# Substitutions in an antibody Fv against a NifU domain protein

The target is the bacterial NIF system FeS cluster assembly NifU C-terminal domain-containing protein.

Target sequence: MYEEIEAVLDEHVRPLLRTHGGDMEIVEVKDGVVRFKLKGKCAGCPAADLTTEELIQTTLMEHLPQIKQAILVQDISDELLNEARTILKMLHGG

Starting Fv, with heavy chain (HC) and light chain (LC) each numbered sequentially: VH: QVQLVQSGAEVKKPGASVKVSCKASGYTFTRSDIHWVRQAPGQGLEWMGRIYPLNGVTKYAPRLQDRVTMTRDTSTSTVYMELSSLRSEDTAVYYCARPGPSDPDLAYWGQGTTVTVSS VL: DVVMTQSPLSLPVTLGQPASISCKSSQSLVIFFGHSLLNWFQQRPGQSPRRLIYETSKRSSGVPDRFSGSGSGTDFTLKISRVEAEDVGVYYCMQSLQGPYTFGQGTRLEIK

In silico complex, binder last:
């Protein structure tokens, strides 16, 4: 599981992050849910981080059918990040 | 050197199926997606789908998903694209393509396989 | 599906002069850090497509620096600073943000 996830991230995600001084690491994989954190260029802009979360989730789910979700874990509170997710969904109409 | 070498030209009748191969070399076959893109005569490019050779998982363009099947054989480093229930509008050059080593986008392309569907 | 619209569709150019091709997407292609997943391909007569530019402005290996890409969000441009005879062909933009990946209609570059 970890090896397959790392391979997908190394091929499809990390190159994009590293081009801009960023990276990521897996925190936990449990019941098809991948928890991860962003490294390097971590913005104080939750919307940019959530766009990154969406890309990682889509990439993992499209390559690994056992993956159900990817969740960004950051030093900011989960409440603040969940509020930003709600706002982003409202802005996109969905 | 990364190379994608495709099978030869095919002529088919409407209603038949065609299976085009793409043999990869010069890299670890299982580590990169292989995409398929086609081009009808005098027309633009249409993405058909992709396959992840490590586990065989596919994603197809919705317009084609009922007729396209992509498979791989890791022992020969070969991907196959099969299109069934052929119609005259499926006449095209079919390309396989692979992402770049540091990016997810189509950096390496096969030479193309001409498929002609005619009665 | 994300619709990609190129202009012009036909581009006659005098040798040694600059050329510019526009590509617009029906929705934003921005990913993290303000970068956009917009790619440019060249297809010479009788050949497979060749990637020129990825991530809006990054040149693929072996692509001359007279080719440059720019833009963000929904509006993108490919420029050729000095057109050479070997630049004749059709140029396509492509978005790789969402499946299905989609291409522009193509811009045919010809020498007048």
């Amino acid at each position: 599981m970890y090896e397959e996830i790392e391979a997908v991230l190394d091929e499809h995600v990390r190159p994009l992050l590293r081009t801009h001084g960023g990276d990521m690491e897996i925190v936990e994989v449990k019941d098809g849910v991948v928890r991860f954190k962003l490294k390097g260029k971590c913005a104080g802009c939750p919307a940019a981080d959530l766009t990154t979360e969406e890309l990682i989730q889509t990439t993992l789910m499209e390559h690994l059918p056992q993956i159900k979700q990817a969740i960004l874990v950051q030093d900011i509170s989960d409440e603040l990040l969940n509020e930003a997710r709600t706002i982003l969904k409202m802005l996109h109409g969905g | 050197q990364v190379q994608l070498v495709q099978s030869g030209a095919e002529v088919k009748k409407p209603g038949a199926s065609v299976k085009v191969s793409c043999k990869a070399s010069g890299y670890t076959f299982t580590r990169s997606d292989i995409h398929w893109v086609r081009q009808a005569p005098g027309q633009g490019l249409e993405w058909m789908g992709r396959i992840y050779p490590l586990n065989g998982v596919t994603k197809y363009a919705p317009r084609l998903q009922d007729r396209v099947t992509m498979t791989r054989d890791t022992s020969t480093s070969t991907v196959y694209m099969e299109l069934s229930s052929l119609r005259s509008e499926d006449t095209a050059v079919y390309y396989c393509a692979r992402p770049g080593p540091s990016d997810p986008d189509l950096a390496y392309w096969g030479q193309g396989t001409t498929v002609t569907v005619s009665s | 599906d994300v619709v990609m619209t190129q202009s012009p569709l036909s581009l006659p150019v005098t040798l040694g002069q600059p050329a510019s091709i526009s590509c617009k997407s029906s929705q934003s292609l921005v990913i993290f850090f303000g970068h956009s997943l917009l790619n440019w391909f060249q297809q010479r007569p009788g050949q497979s497509p060749r990637r020129l530019i990825y991530e809006t402005s990054k040149r693929s290996s072996g692509v001359p620096d007279r080719f440059s890409g720019s833009g963000s969000g929904t509006d993108f441009t490919l420029k050729i600073s000095r057109v050479e005879a070997e630049d004749v062909g059709v140029y396509y933009c492509m978005q790789s943000l969402q499946g299905p990946y989609t291409f522009g209609q193509g811009t045919r570059l010809e020498i007048k």

All structures and changes in binding described here are computed predictions, not measurements.

## Trial 1: LC G99S

What happens when a glycine in CDR-L3 becomes serine?

Result: The substitution is predicted to be neutral, so the starting design remains the current lead. The glycine has no stable contact with the target, and the serine only grazes target E62. HC R50 loses its hydrogen bond to the backbone of target E62 and its contact with target H63, at no evident net cost.

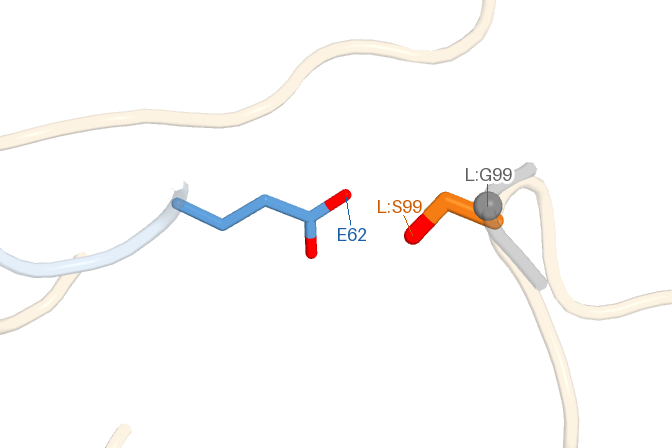
LC G99S beside target E62, with the old side chain gray, the new one orange and target residues blue. Throughout, dashed lines are the polar contacts of just the one model drawn; only those that persist from model to model count as bonds in the text.

## Trial 2: LC I31V and LC F33M

How does CDR-L1 fare with a shorter branched side chain and a flexible methionine in place of a ring?

Result: Predicted affinity decreases, and the pair is dropped. In the current lead, LC I31 rests against target L16 and LC F33 against target K41. The variant cannot be placed reliably on the target, so poorer nonpolar packing is only a possible explanation.

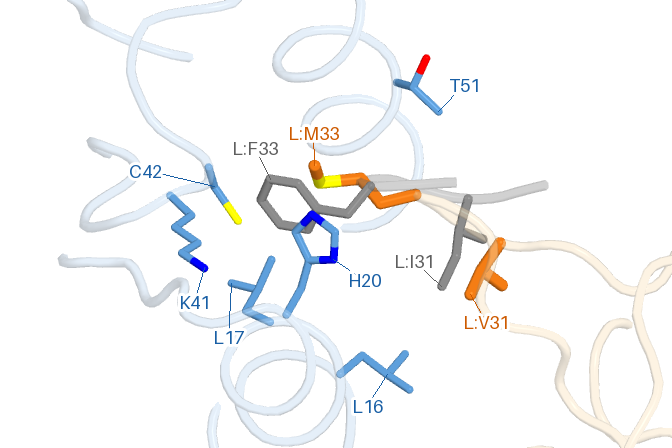
LC I31V and LC F33M, with target residues including L16, H20 and K41.

## Trial 3: HC R31T and HC D33T

What follows when threonines replace two charged residues in CDR-H1?

Result: The pair is predicted to be strongly deleterious and is not kept. HC R31 forms a salt bridge with target E11, while HC D33 touches target H12 and hydrogen-bonds to target H63. The variant's binding position is uncertain, but threonine cannot form a salt bridge, so lost charge pairing is a plausible cause.

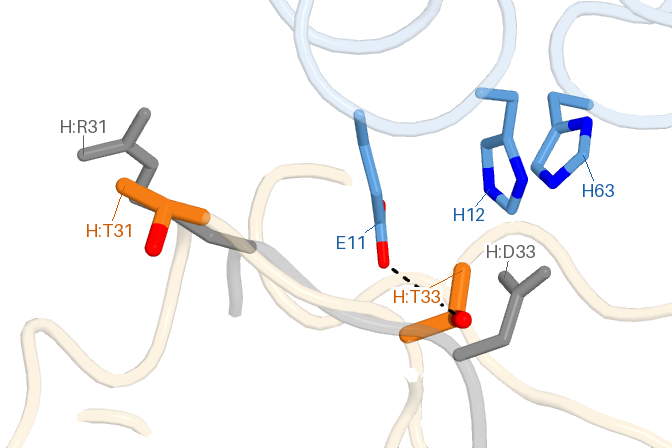
HC R31T and HC D33T near target E11, H12 and H63.

## Trial 4: LC F32Y and LC F33N

What if two neighboring CDR-L1 phenylalanines become more polar?

Result: Predicted affinity decreases sharply, and the current lead stands. LC F32 lies against target L16, L17 and T52, and LC F33 against target K41. A hydroxyl or amide may be costly to bury on this largely nonpolar surface, though there is no dependable model of the variant complex to show it.

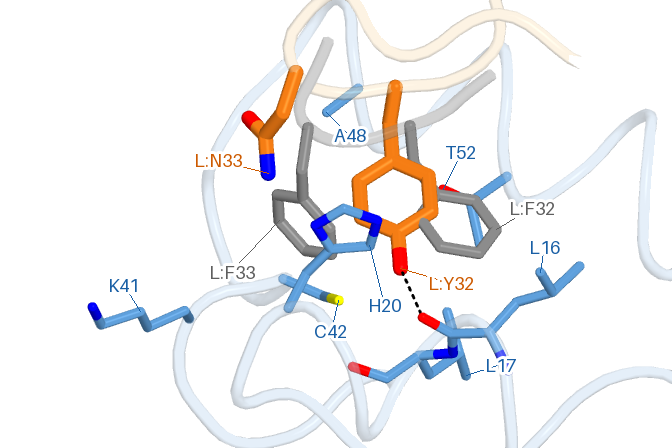
LC F32Y and LC F33N, with target residues including L16, L17, K41 and T52.

## Trial 5: HC L106I and LC H35L

What comes of pairing a leucine-to-isoleucine substitution in CDR-H3 with a histidine-to-leucine one in CDR-L1?

Result: Predicted affinity increases, and this design becomes the current lead. LC H35 touches and hydrogen-bonds to target H20, whereas the leucine settles against target L16, a good nonpolar match. HC S32 gains a hydrogen bond to target E11, HC P104 meets target H12, and LC F33 reaches target C45. HC position 106 has no lasting target contact in either form, but it could influence loop shape, so the credit belongs to the pair.

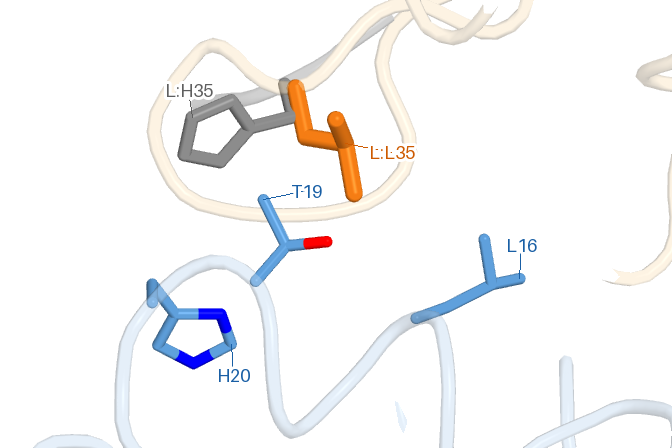
LC H35L with target L16, T19 and H20.

## Trial 6: LC L35R

How does arginine compare with the newly placed leucine?

Result: Arginine is predicted to be deleterious, so leucine stays. The new side chain lies against target H20 instead of L16. LC I31 also loses target L16, and LC E55 loses a hydrogen bond to target T19. Both histidine and arginine engage H20 here, which suggests that nonpolar cover of L16 is worth more.

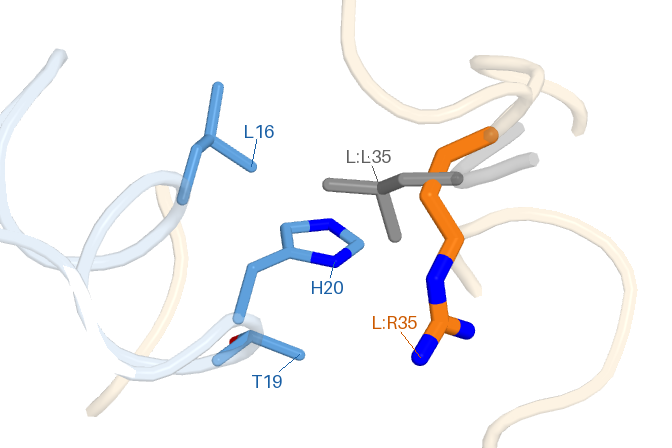
LC L35R with target L16, T19 and H20.

## Trial 7: HC Y52W and HC V57I

What do two larger side chains do in CDR-H2?

Result: Predicted affinity is essentially unchanged, and neither is carried forward. Tryptophan keeps the tyrosine's contacts with target V8 and H63 and adds A7 and L64. Isoleucine keeps the valine's contact with target P65 and adds H63. Meanwhile, HC R50 loses its salt bridge to target E62, which may offset the extra packing.

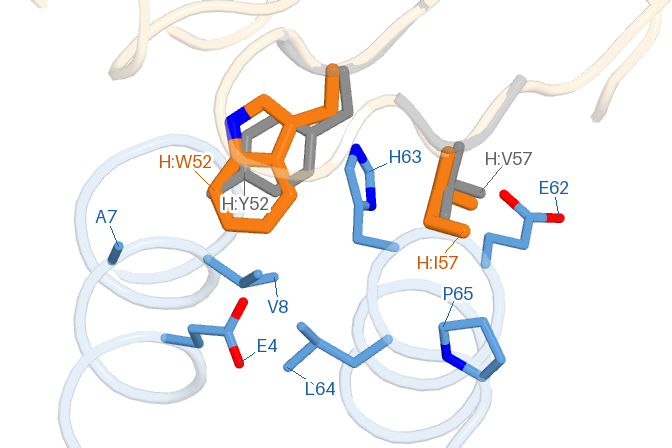
HC Y52W and HC V57I, with target residues including A7, V8, H63, L64 and P65.

## Trial 8: HC D105Q

What is the effect of exchanging a CDR-H3 aspartate for uncharged glutamine?

Result: The substitution is predicted to be beneficial and joins the current lead. Aspartate has no consistent target contact, and glutamine only brushes target L16. LC E55 loses its contact with target L16 and its hydrogen bond to target T19. These contacts do not explain the gain, though removing a charge near a nonpolar patch may help.

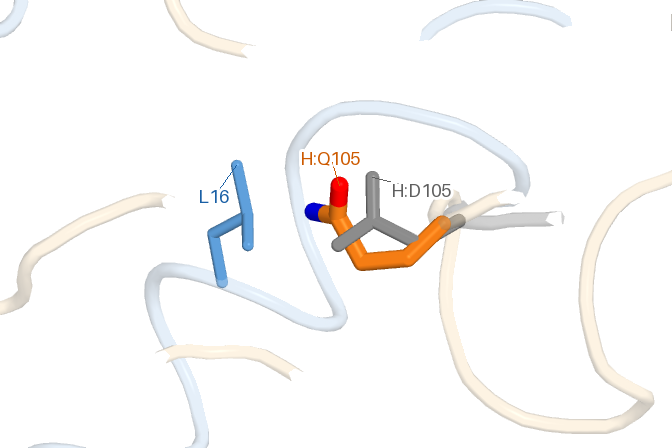
HC D105Q beside target L16.

## Trial 9: HC S102W

What happens when a small CDR-H3 serine becomes tryptophan?

Result: Predicted affinity decreases, so serine is retained. Either residue only skims target P15, and the large ring finds no new packing. The contacts leave the decrease unexplained.

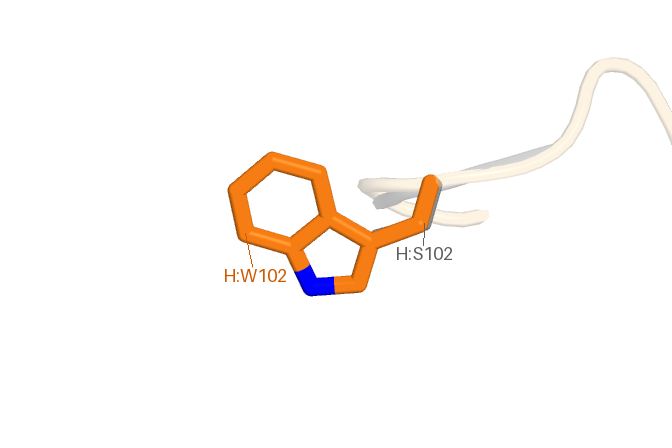
HC S102W, with no target residue close enough to be drawn.

## Trial 10: HC P104Y

How does the design respond to tyrosine in place of a CDR-H3 proline?

Result: A large decrease in predicted affinity rules the substitution out. Proline sits against target H12 and L16, while tyrosine touches target E11 and H12 instead. LC L35 also loses target L16, and HC R50 loses its contacts with target H63 and the E62 backbone. The compact proline probably both fits this spot and steadies the loop.

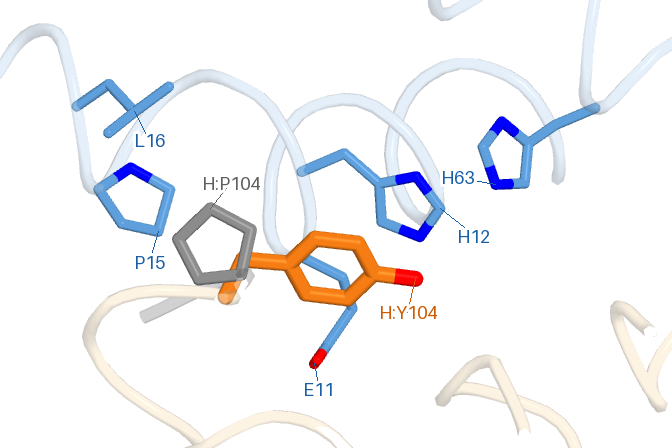
HC P104Y with target E11, H12, P15, L16 and H63.

## Trial 11: HC R31N and HC V57N

What if asparagine enters both CDR-H1 and CDR-H2?

Result: The pair is predicted to be deleterious and is set aside. HC R31 contacts target E11 and forms a salt bridge with it, but the shorter, neutral asparagine hardly reaches it. HC N57 keeps the valine's contact with target P65 and adds H63, and HC L54 gains target E4. The missing salt bridge is a likely contributor, although it is not tested alone.

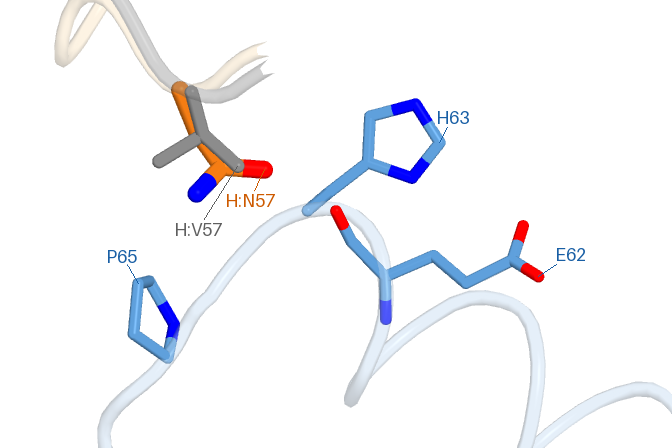
HC V57N with target E62, H63 and P65.

## Trial 12: HC N55I and LC F33S

What follows from making CDR-H2 more hydrophobic and CDR-L1 less so?

Result: Predicted affinity decreases greatly, leaving the current lead in place. There, HC N55 hydrogen-bonds to the backbone of target H63, and LC F33 nestles among target H20, C42, C45 and A48. Isoleucine's side chain cannot make that bond, and serine has little surface to offer. Either loss could matter, but the variant has no trustworthy modelled placement.

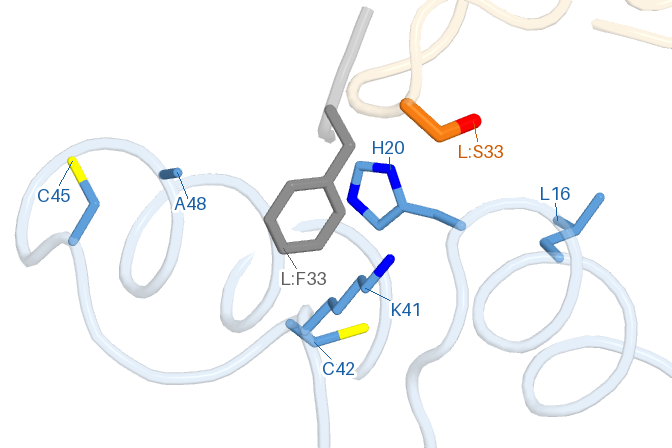
LC F33S, with target residues including H20, C42, C45 and A48.

## Trial 13: HC S102A and LC F33G

What does trimming side chains in both CDR-H3 and CDR-L1 do?

Result: The combination is predicted to be highly deleterious and is discarded. HC A102 grazes target P15 just as serine does. LC G33 makes a backbone hydrogen bond to target H20, but the ring's packing against target H20, C42, C45 and A48 is gone. HC D33 gains target H12, while HC R50 loses target H63 and the E62 backbone. Removal of the ring is a plausible cause, though this trial does not isolate it.

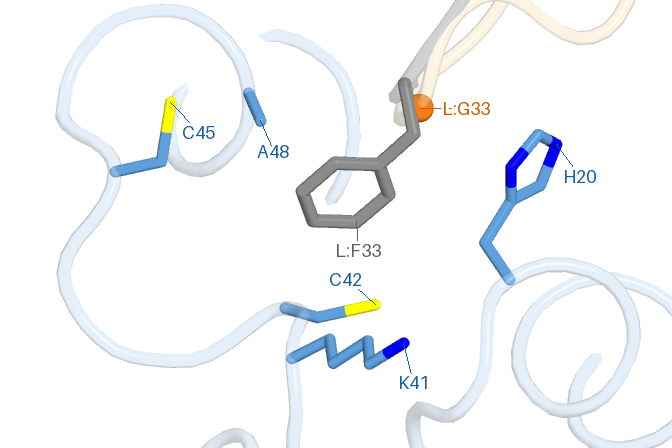
LC F33G with target H20, K41, C42, C45 and A48.

## Trial 14: LC E55Y

How does tyrosine fare in place of a CDR-L2 glutamate?

Result: Predicted affinity decreases steeply, and glutamate stays. Tyrosine presses against target L16 and T19, which glutamate only brushes, and HC D33 gains target H12. However, LC L35 loses target L16, LC K58 loses its hydrogen bond to target T19, and HC R50 loses its bond to the target E62 backbone. The ring appears to crowd a surface its neighbors already serve.

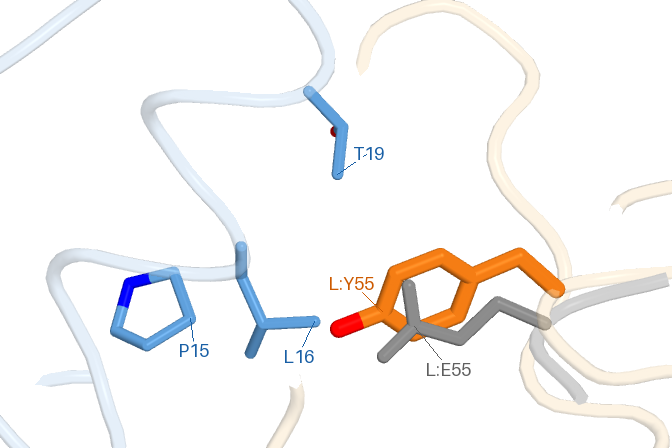
LC E55Y with target P15, L16 and T19.

## Trial 15: HC Y52F

What happens when a CDR-H2 tyrosine gives up its hydroxyl?

Result: Predicted affinity increases, making this the current lead. Phenylalanine keeps the contacts with target V8 and H63, and HC L54 gains one with target E4. The tyrosine hydroxyl makes no hydrogen bond to the target, so the plain ring may be easier to bury.

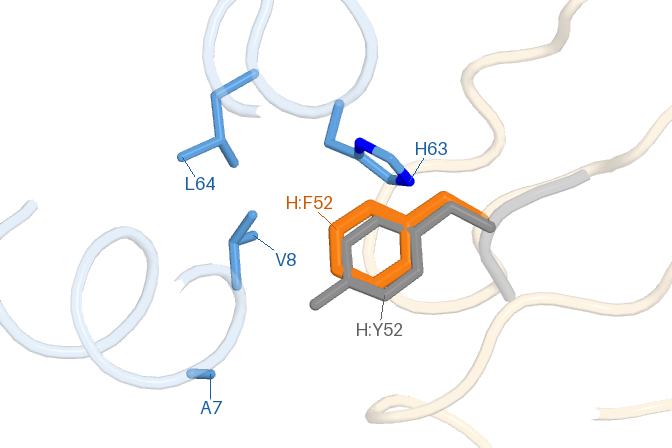
HC Y52F with target A7, V8, H63 and L64.

## Trial 16: HC F52H

How does histidine compare at the same position?

Result: It is predicted to be strongly deleterious, so phenylalanine remains. Histidine holds target H63 but loses V8, and HC R31 loses its contact and salt bridge with target E11. HC R50 trades its hydrogen bond to the target E62 backbone for a salt bridge to that residue. Tyrosine, tryptophan and phenylalanine all reach V8, suggesting that histidine is too small or too polar.

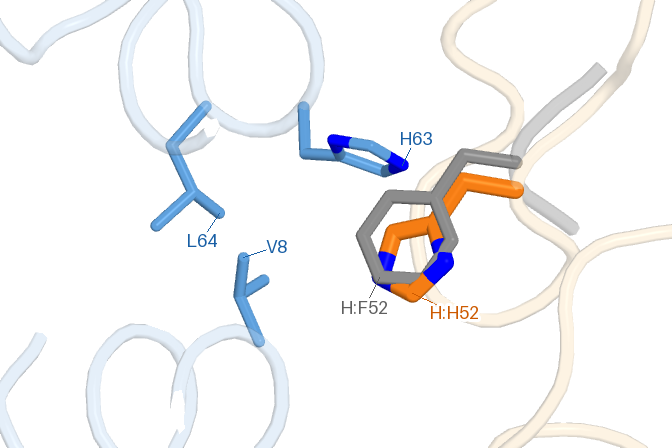
HC F52H with target V8, H63 and L64.

## Trial 17: HC R31N and HC L54I

What if the asparagine substitution in CDR-H1 is paired with a leucine-to-isoleucine one in CDR-H2?

Result: Predicted affinity decreases, and neither is kept. HC N31 still touches target E11 but lacks arginine's salt bridge and its contact with target A7. HC I54 meets target E4 as leucine does. The lost charge pair is again a reasonable suspect, though the altered branching could contribute.

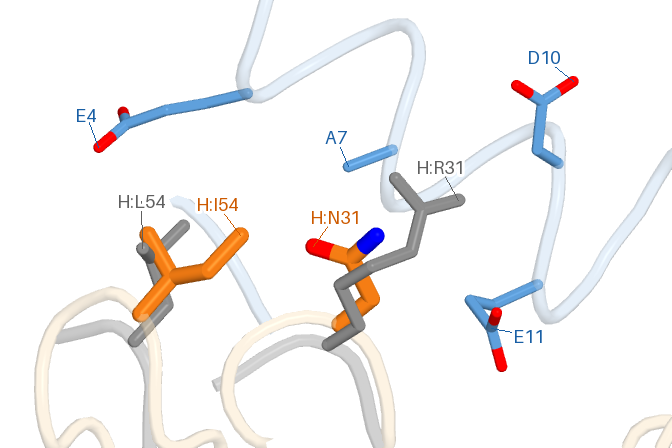
HC R31N and HC L54I with target E4, A7, D10 and E11.

## The resulting design

The best design carries HC Y52F, HC D105Q, HC L106I and LC H35L. Its predicted affinity is far higher than that of the starting Fv, and its interface is modelled with confidence.

Final sequence: VH: QVQLVQSGAEVKKPGASVKVSCKASGYTFTRSDIHWVRQAPGQGLEWMGRIFPLNGVTKYAPRLQDRVTMTRDTSTSTVYMELSSLRSEDTAVYYCARPGPSDPQIAYWGQGTTVTVSS VL: DVVMTQSPLSLPVTLGQPASISCKSSQSLVIFFGLSLLNWFQQRPGQSPRRLIYETSKRSSGVPDRFSGSGSGTDFTLKISRVEAEDVGVYYCMQSLQGPYTFGQGTRLEIK

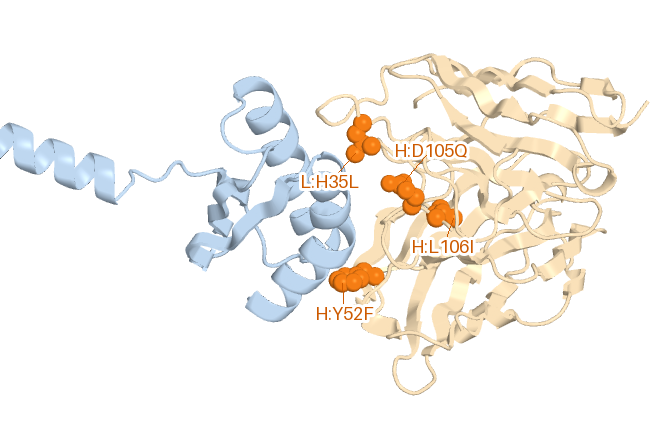
The final complex, with the target pale blue, the binder pale orange and side chains that differ from the start as orange spheres.

## What does this target want from a binder?

The predictions favor nonpolar cover around target L16, supplied by LC I31, LC F32, LC L35 and the compact HC P104. Nearby, the ring of LC F33 lies against target H20, C42, C45 and A48, and LC K58 hydrogen-bonds to target T19. Against target V8 and H63, phenylalanine is the preferred ring among those tried at HC position 52. At HC position 105, glutamine is favored over aspartate.

The target's polar groups are met by matching partners: HC R31 and HC S32 for target E11, HC R50 and HC K59 for target E62, and HC D33 and HC N55 for target H63. Every variant lacking HC R31 or LC F33 has lower predicted affinity, although each carries a second substitution.

The predictions argue against arginine at LC position 35, histidine at HC position 52, and large rings at HC positions 102 and 104 or LC position 55. They favor modest changes that leave the main interface in place over bulky ones that gain contact at a neighbor's expense.